# An antibody Fv against an arginine-rich helical surface

The surface this binder covers is a stretch of helix and an adjoining loop, studded with arginines, on a helicase-associated domain-containing protein from Sinomonas atrocyanea. The sequence shown may be just one domain of that protein.

Target: MNRDLHTRFGRDITGLPALRQQGEQEFAARANELSAFMRERDRAPEAAAAHDAAEARLGSWLDGQRAADRRGRLSPHRADALQGVLGRGWSSAR

Starting Fv: VH: EVQLVESGGGLVQPGGSLRLSCAASGFTFSDYEMNWVRQAPGKGLEWVSYISANGDYIYYADSVKGRFTISRDNAKNSLYLQMNSLRAEDTAVYYCARVGDDGGPNIYFDHWGQGTLVTVSS VL: DIQLTQSPSSLSASVGDRVTITCQASQDINNWLNWYQQKPGKAPKLLIYDASTLHTGVPSRFSGSGSGTDFTFTISSLQPEDIATYYCQQGGYSEIITFGGGTKVEIK

All structures and verdicts on binding here come from computation, with no experiment behind them. Binder residues are marked HC (heavy chain) or LC (light chain) and numbered sequentially along each chain; unmarked residues belong to the target. Each step is compared with the parent, the best design so far.

At the start, CDR-L1 lies along the target helix at R57, S60, W61 and G64. CDR-L3 and CDR-H2 meet R70 and R71, while HC E33 and CDR-H3 engage R73.

## The CDR3 loops

What happens when HC D101Y and LC I96L are made together? HC D101 has no lasting target contact, and LC I96 only grazes R71.

The pair is level with the parent by the score, and neither swap is kept. The new tyrosine rests against R11 and the leucine still grazes R71, so an added contact need not bring a predicted gain.

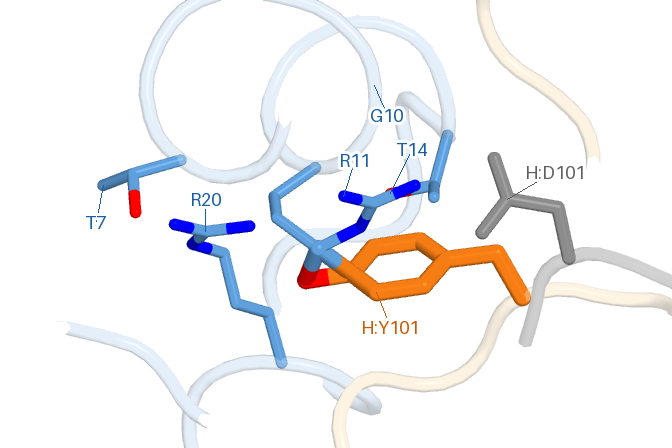
HC D101Y near target T7, G10, R11, T14 and R20, with the old side chain in gray, the new one in orange and the target in blue. Throughout, dashed lines are the polar contacts of just the one model drawn; a bond that most other predictions lack is treated as absent in the text.

How does the design respond to LC S94G? This CDR-L3 serine hydrogen-bonds to R71 through its backbone.

The variant is far inferior by the score and is dropped. It yields no reliable model of the complex. Glycine keeps the backbone atoms but allows many more conformations, so it may loosen the loop.

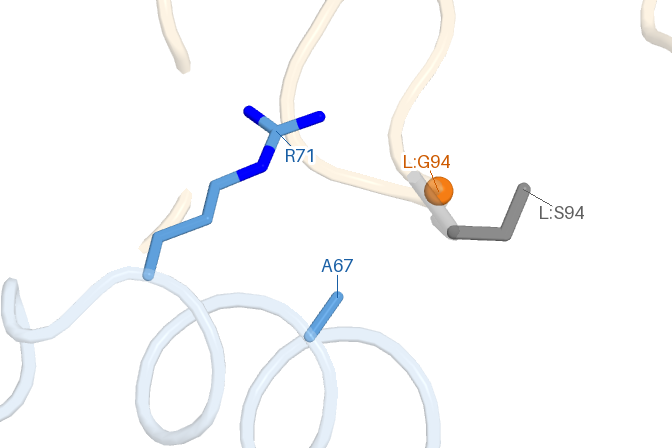
LC S94G with target A67 and R71.

What does HC P105S do in CDR-H3, where the proline sits against G64?

By the score it is inferior, and the proline stays. The binder can no longer be placed with confidence. Proline restrains a glycine-rich loop and offers a nonpolar ring to the target helix, and serine probably does neither job as well.

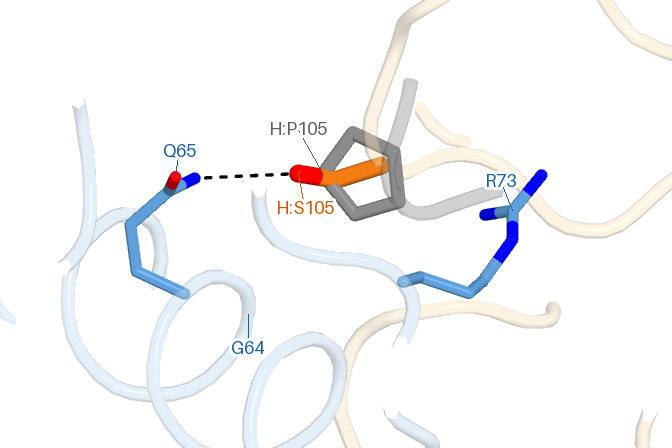
HC P105S beside target G64, Q65 and R73.

## Around target R71 and R73

What comes of shortening an acid with HC E33D? The CDR-H1 glutamate lies against R73 and forms a salt bridge with it.

This design is superior by the score and becomes the parent. Aspartate keeps the salt bridge, although the side-chain packing goes, as does a backbone hydrogen bond from HC N106 to R73. The shorter acid may hold its charge in place with less crowding; the contacts alone do not explain the gain.

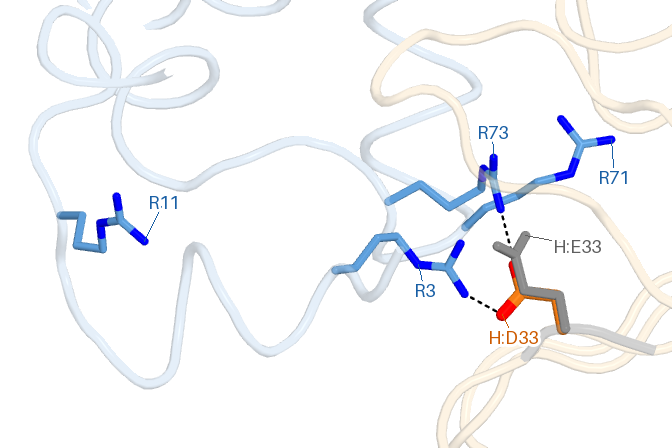
HC E33D with target R3, R11, R71 and R73.

How does LC G92V fare? The CDR-L3 glycine lightly brushes D63, G64, A67 and R71.

It proves far inferior by the score and is discarded. No dependable pose emerges. A branched side chain may not fit so near the helix, or the loop may need a backbone shape that glycine adopts more easily.

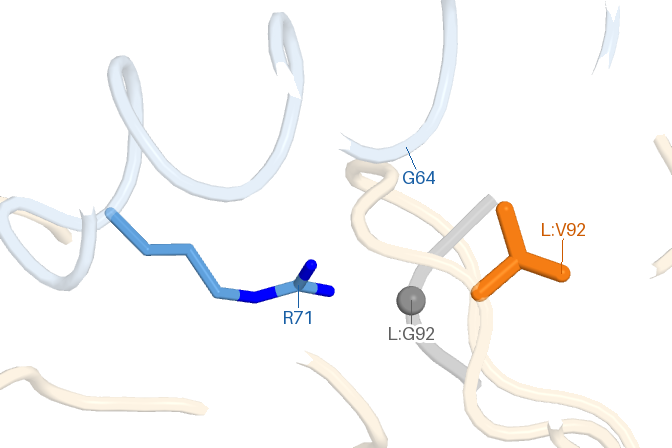
LC G92V laid onto the parent's pose, with target G64 and R71.

What does LC S94G do now that the parent carries HC D33? The serine still makes its backbone hydrogen bond to R71.

Again the result is far inferior by the score, and serine is retained. This time there is a pose, in which the bond survives and HC Y59 gains contact with R71. However, HC P105 leaves G64, LC D28 leaves R57, and LC W32 leaves S60. These scattered losses suggest that the serine helps set how the Fv sits on the helix.

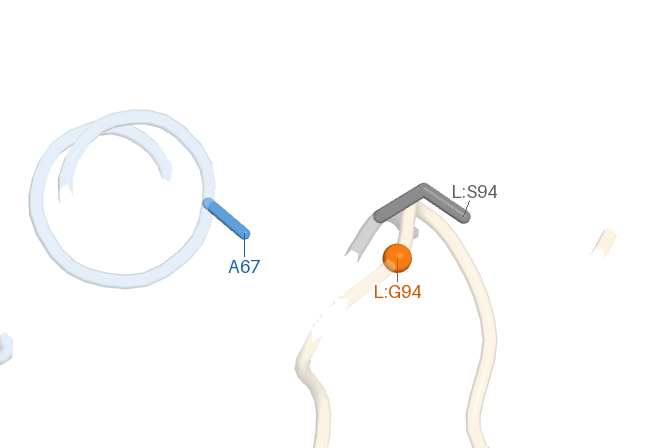
LC S94G near target A67.

What follows from HC Y50H, at a CDR-H2 tyrosine that lies against R71?

The score rates it inferior, so tyrosine remains. Histidine still touches R71, but LC W32 loses S60 and LC Y93 loses A47. The larger tyrosine ring is plausibly a better partner for arginine's flat, charged end, and may also steady the light chain's position.

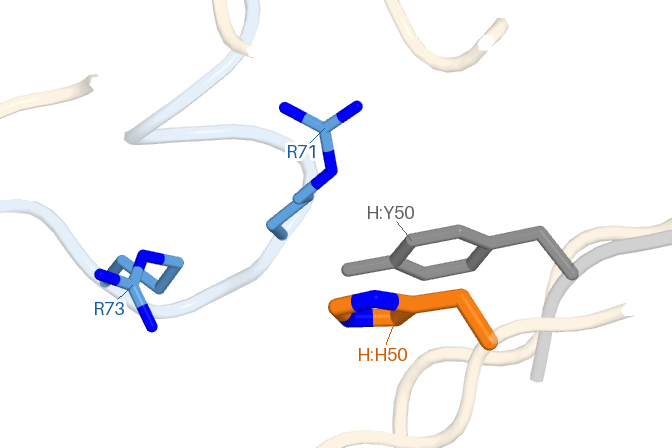
HC Y50H with target R71 and R73.

How does a polar residue do at the glycine that skims D63, G64, A67 and R71, in LC G92T?

This swap is far inferior by the score and is set aside. Threonine skims the same residues and LC G91 gains a backbone hydrogen bond to R71, but HC P105 loses G64 and LC W32 loses S60. Valine and threonine are both branched near the backbone, which points to shape more than polarity as the trouble.

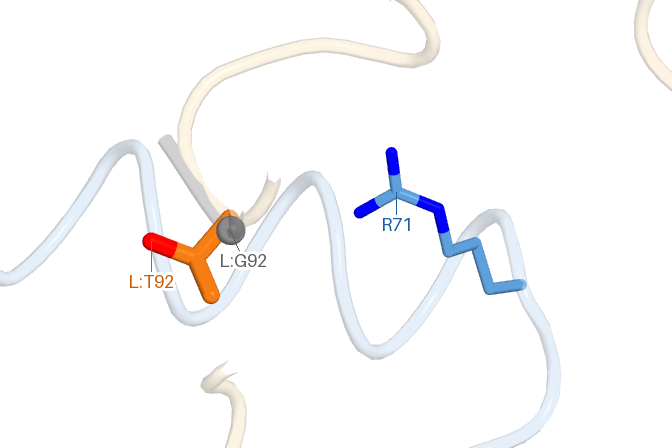
LC G92T beside target R71.

## Aromatic residues and their neighbors

What if two tyrosines are replaced at once, with HC Y57K and LC Y93I? HC Y57 contacts R70, R71 and G72. LC Y93 contacts A47, S60 and D63, hydrogen-bonding to the last.

The combination is superior by the score, and both swaps pass into the new parent. Lysine touches only R71 and isoleucine only S60. LC G91 gains a backbone hydrogen bond to R71, and LC N30 gains one to S60, while LC D28 now bonds to S60 through its side chain instead of its backbone. LC N30 loses W61 and LC W32 loses S60. Removing the rings may let the loops settle differently, but neither swap can be credited alone.

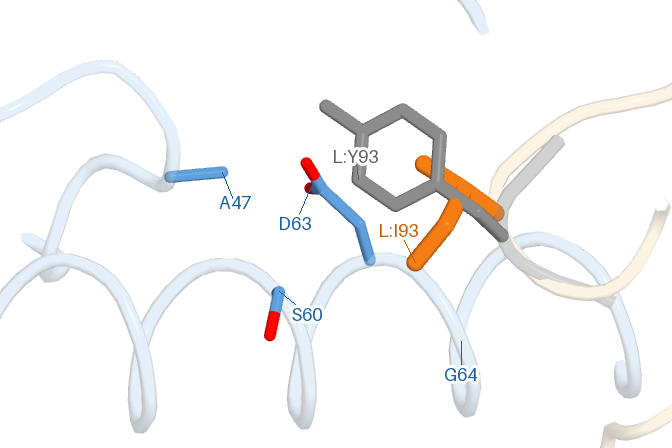
LC Y93I with target A47, S60, D63 and G64.

What is the effect of HC Y32F together with HC D33N? In CDR-H1, the tyrosine just reaches R11 and the aspartate forms a salt bridge with R73.

By the score the pair is far inferior, and the parent stands. The complex has no trustworthy pose. Losing the negative charge beside R73 is a likely cause, although the missing tyrosine hydroxyl could contribute.

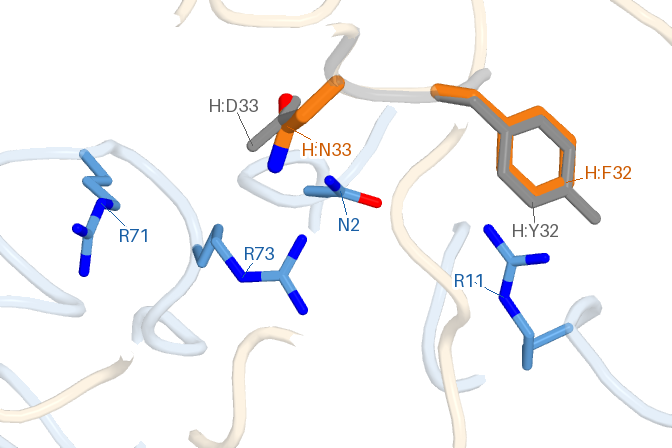
HC D33N and HC Y32F laid onto the parent's pose, with target N2, R11, R71 and R73.

## The acidic stretch of CDR-H3

What does HC D101V change? In the current parent, this aspartate forms a salt bridge with R11.

The score is essentially unchanged, and the swap is not adopted. Valine makes no persistent contact, so the bridge to R11 appears to add little, perhaps because water competes for both charges.

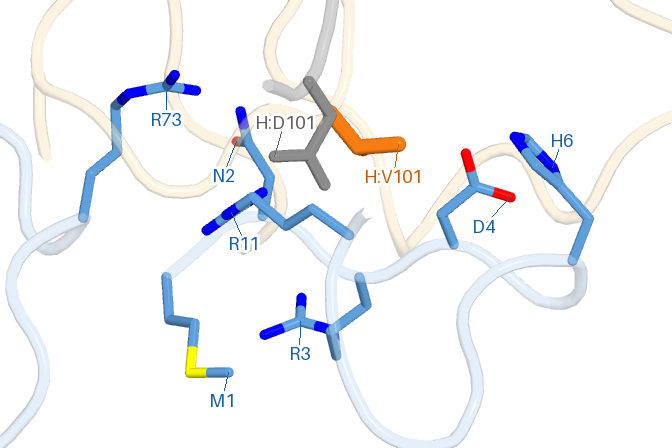
HC D101V with target M1, N2, R3, D4, H6, R11 and R73.

How about HC N54R with HC D101E? The CDR-H2 asparagine has no regular target partner, and the aspartate pairs with R11.

This step also ties with the parent, which is kept. Neither new side chain finds a stable contact, and LC N30 trades its backbone bond to S60 for contact with W61. Both positions seem tolerant in this setting.

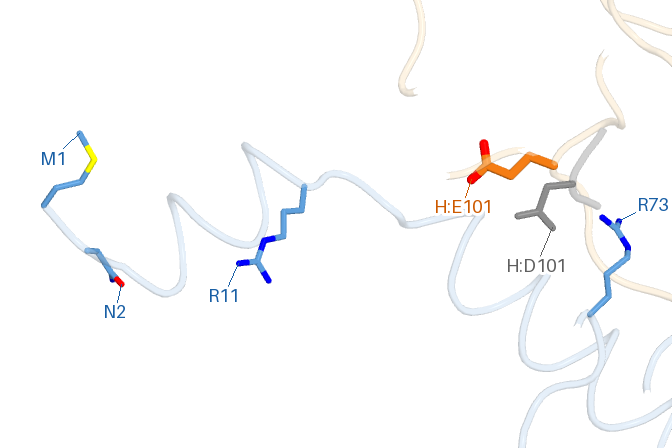
HC D101E with target M1, N2, R11 and R73.

What results from lengthening the next acid, with HC D102E? This aspartate has no consistent contact with the target.

The variant is superior by the score and takes over as parent. Glutamate lies against Q22, and its backbone hydrogen-bonds to R73. HC D33 adds a salt bridge to R8, HC Y59 meets R71, and HC D101 forms a backbone-to-backbone bond with R20. LC D28 gives up packing on A56 and S60 and a salt bridge to R57. The extra reach seems to draw the heavy chain toward the target's loops at some expense to CDR-L1.

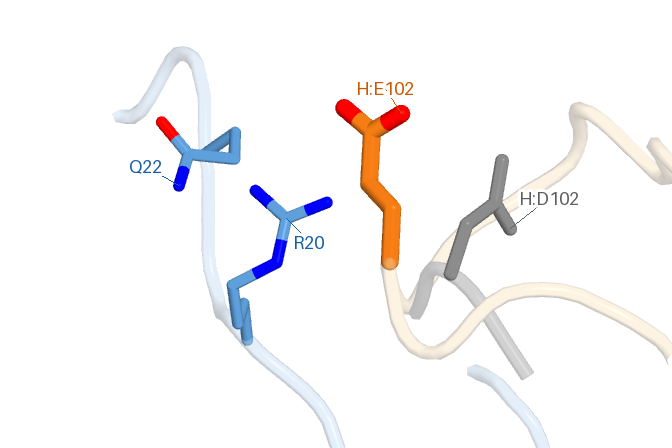
HC D102E beside target R20 and Q22.

## CDR-H1, CDR-H2 and CDR-L3

What happens on restoring glutamate with HC D33E, now that the aspartate bridges both R8 and R73?

The reversal is inferior by the score, so aspartate stays. Glutamate packs against R73 and bridges it, but misses R8. HC G104 gains a backbone bond to R73, and LC D28 regains A56 and S60. Meanwhile HC Y59 loses R71, and the backbone bonds from HC G100 to R73 and HC D101 to R20 disappear. Aspartate has come out ahead in two backgrounds, suggesting that length matters as well as charge.

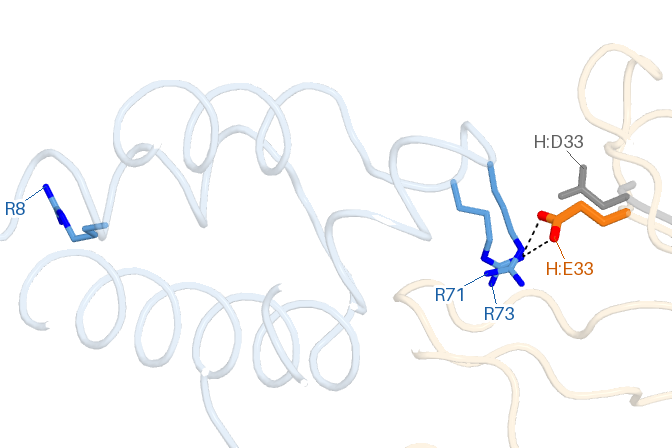
HC D33E with target R8, R71 and R73.

How do HC Y59H and LC S94N do together? The tyrosine hydrogen-bonds to the backbone of R70 and rests on R71, while the serine's backbone bonds to R71.

They are inferior by the score, and neither is carried forward. Histidine only grazes R70 and R71, and asparagine has no steady partner. LC N30 gains a hydrogen bond to the backbone of R57, but HC D101 loses its backbone bond, packing and salt bridge with R20. Histidine may be too short to replace the tyrosine's hydroxyl, and asparagine may reshape CDR-L3; their effects cannot be separated.

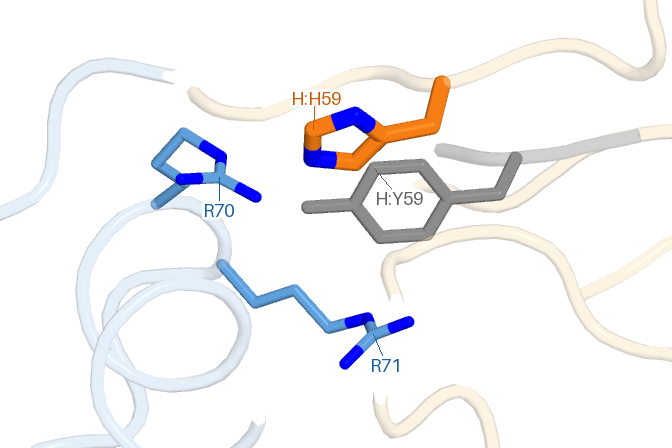
HC Y59H with target R70 and R71.

## What the target asks of a binder

The best design carries HC E33D, HC Y57K, HC D102E and LC Y93I. It is far superior to the start by the score, with a confidently predicted interface.

Final Fv: VH: EVQLVESGGGLVQPGGSLRLSCAASGFTFSDYDMNWVRQAPGKGLEWVSYISANGDKIYYADSVKGRFTISRDNAKNSLYLQMNSLRAEDTAVYYCARVGDEGGPNIYFDHWGQGTLVTVSS VL: DIQLTQSPSSLSASVGDRVTITCQASQDINNWLNWYQQKPGKAPKLLIYDASTLHTGVPSRFSGSGSGTDFTFTISSLQPEDIATYYCQQGGISEIITFGGGTKVEIK

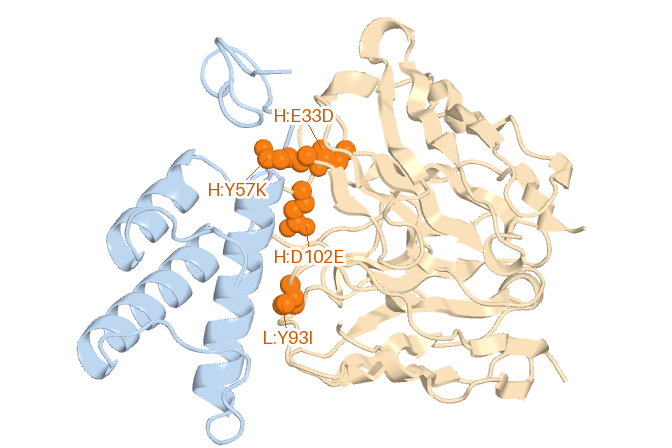
The final complex, with the target in pale blue, the binder in pale orange and the side chains that differ from the start as orange spheres.

The predictions favor acids of the appropriate length: aspartate at HC 33 for R8 and R73, and glutamate at HC 102 to reach Q22. Around R70 and R71 they favor tyrosine at HC 50 and probably at HC 59, with HC K57 and LC I93 supported only as a pair. LC E95 bridges R70, LC W32 covers W61 and G64, and HC I107 packs against R71 and R73, though none of these three is varied.

Backbone fit appears equally important, since CDR-H3 uses its main chain to hold R20 and R73, and CDR-L3 does so at R71. The models prefer proline at HC 105, glycine at LC 92 and serine at LC 94. HC 101 tolerates several side chains, but those tests precede its contact with R20.

The predictions argue against branched residues at LC 92, glycine at LC 94, serine at HC 105, histidine at HC 50, and a longer or probably a neutral side chain at HC 33.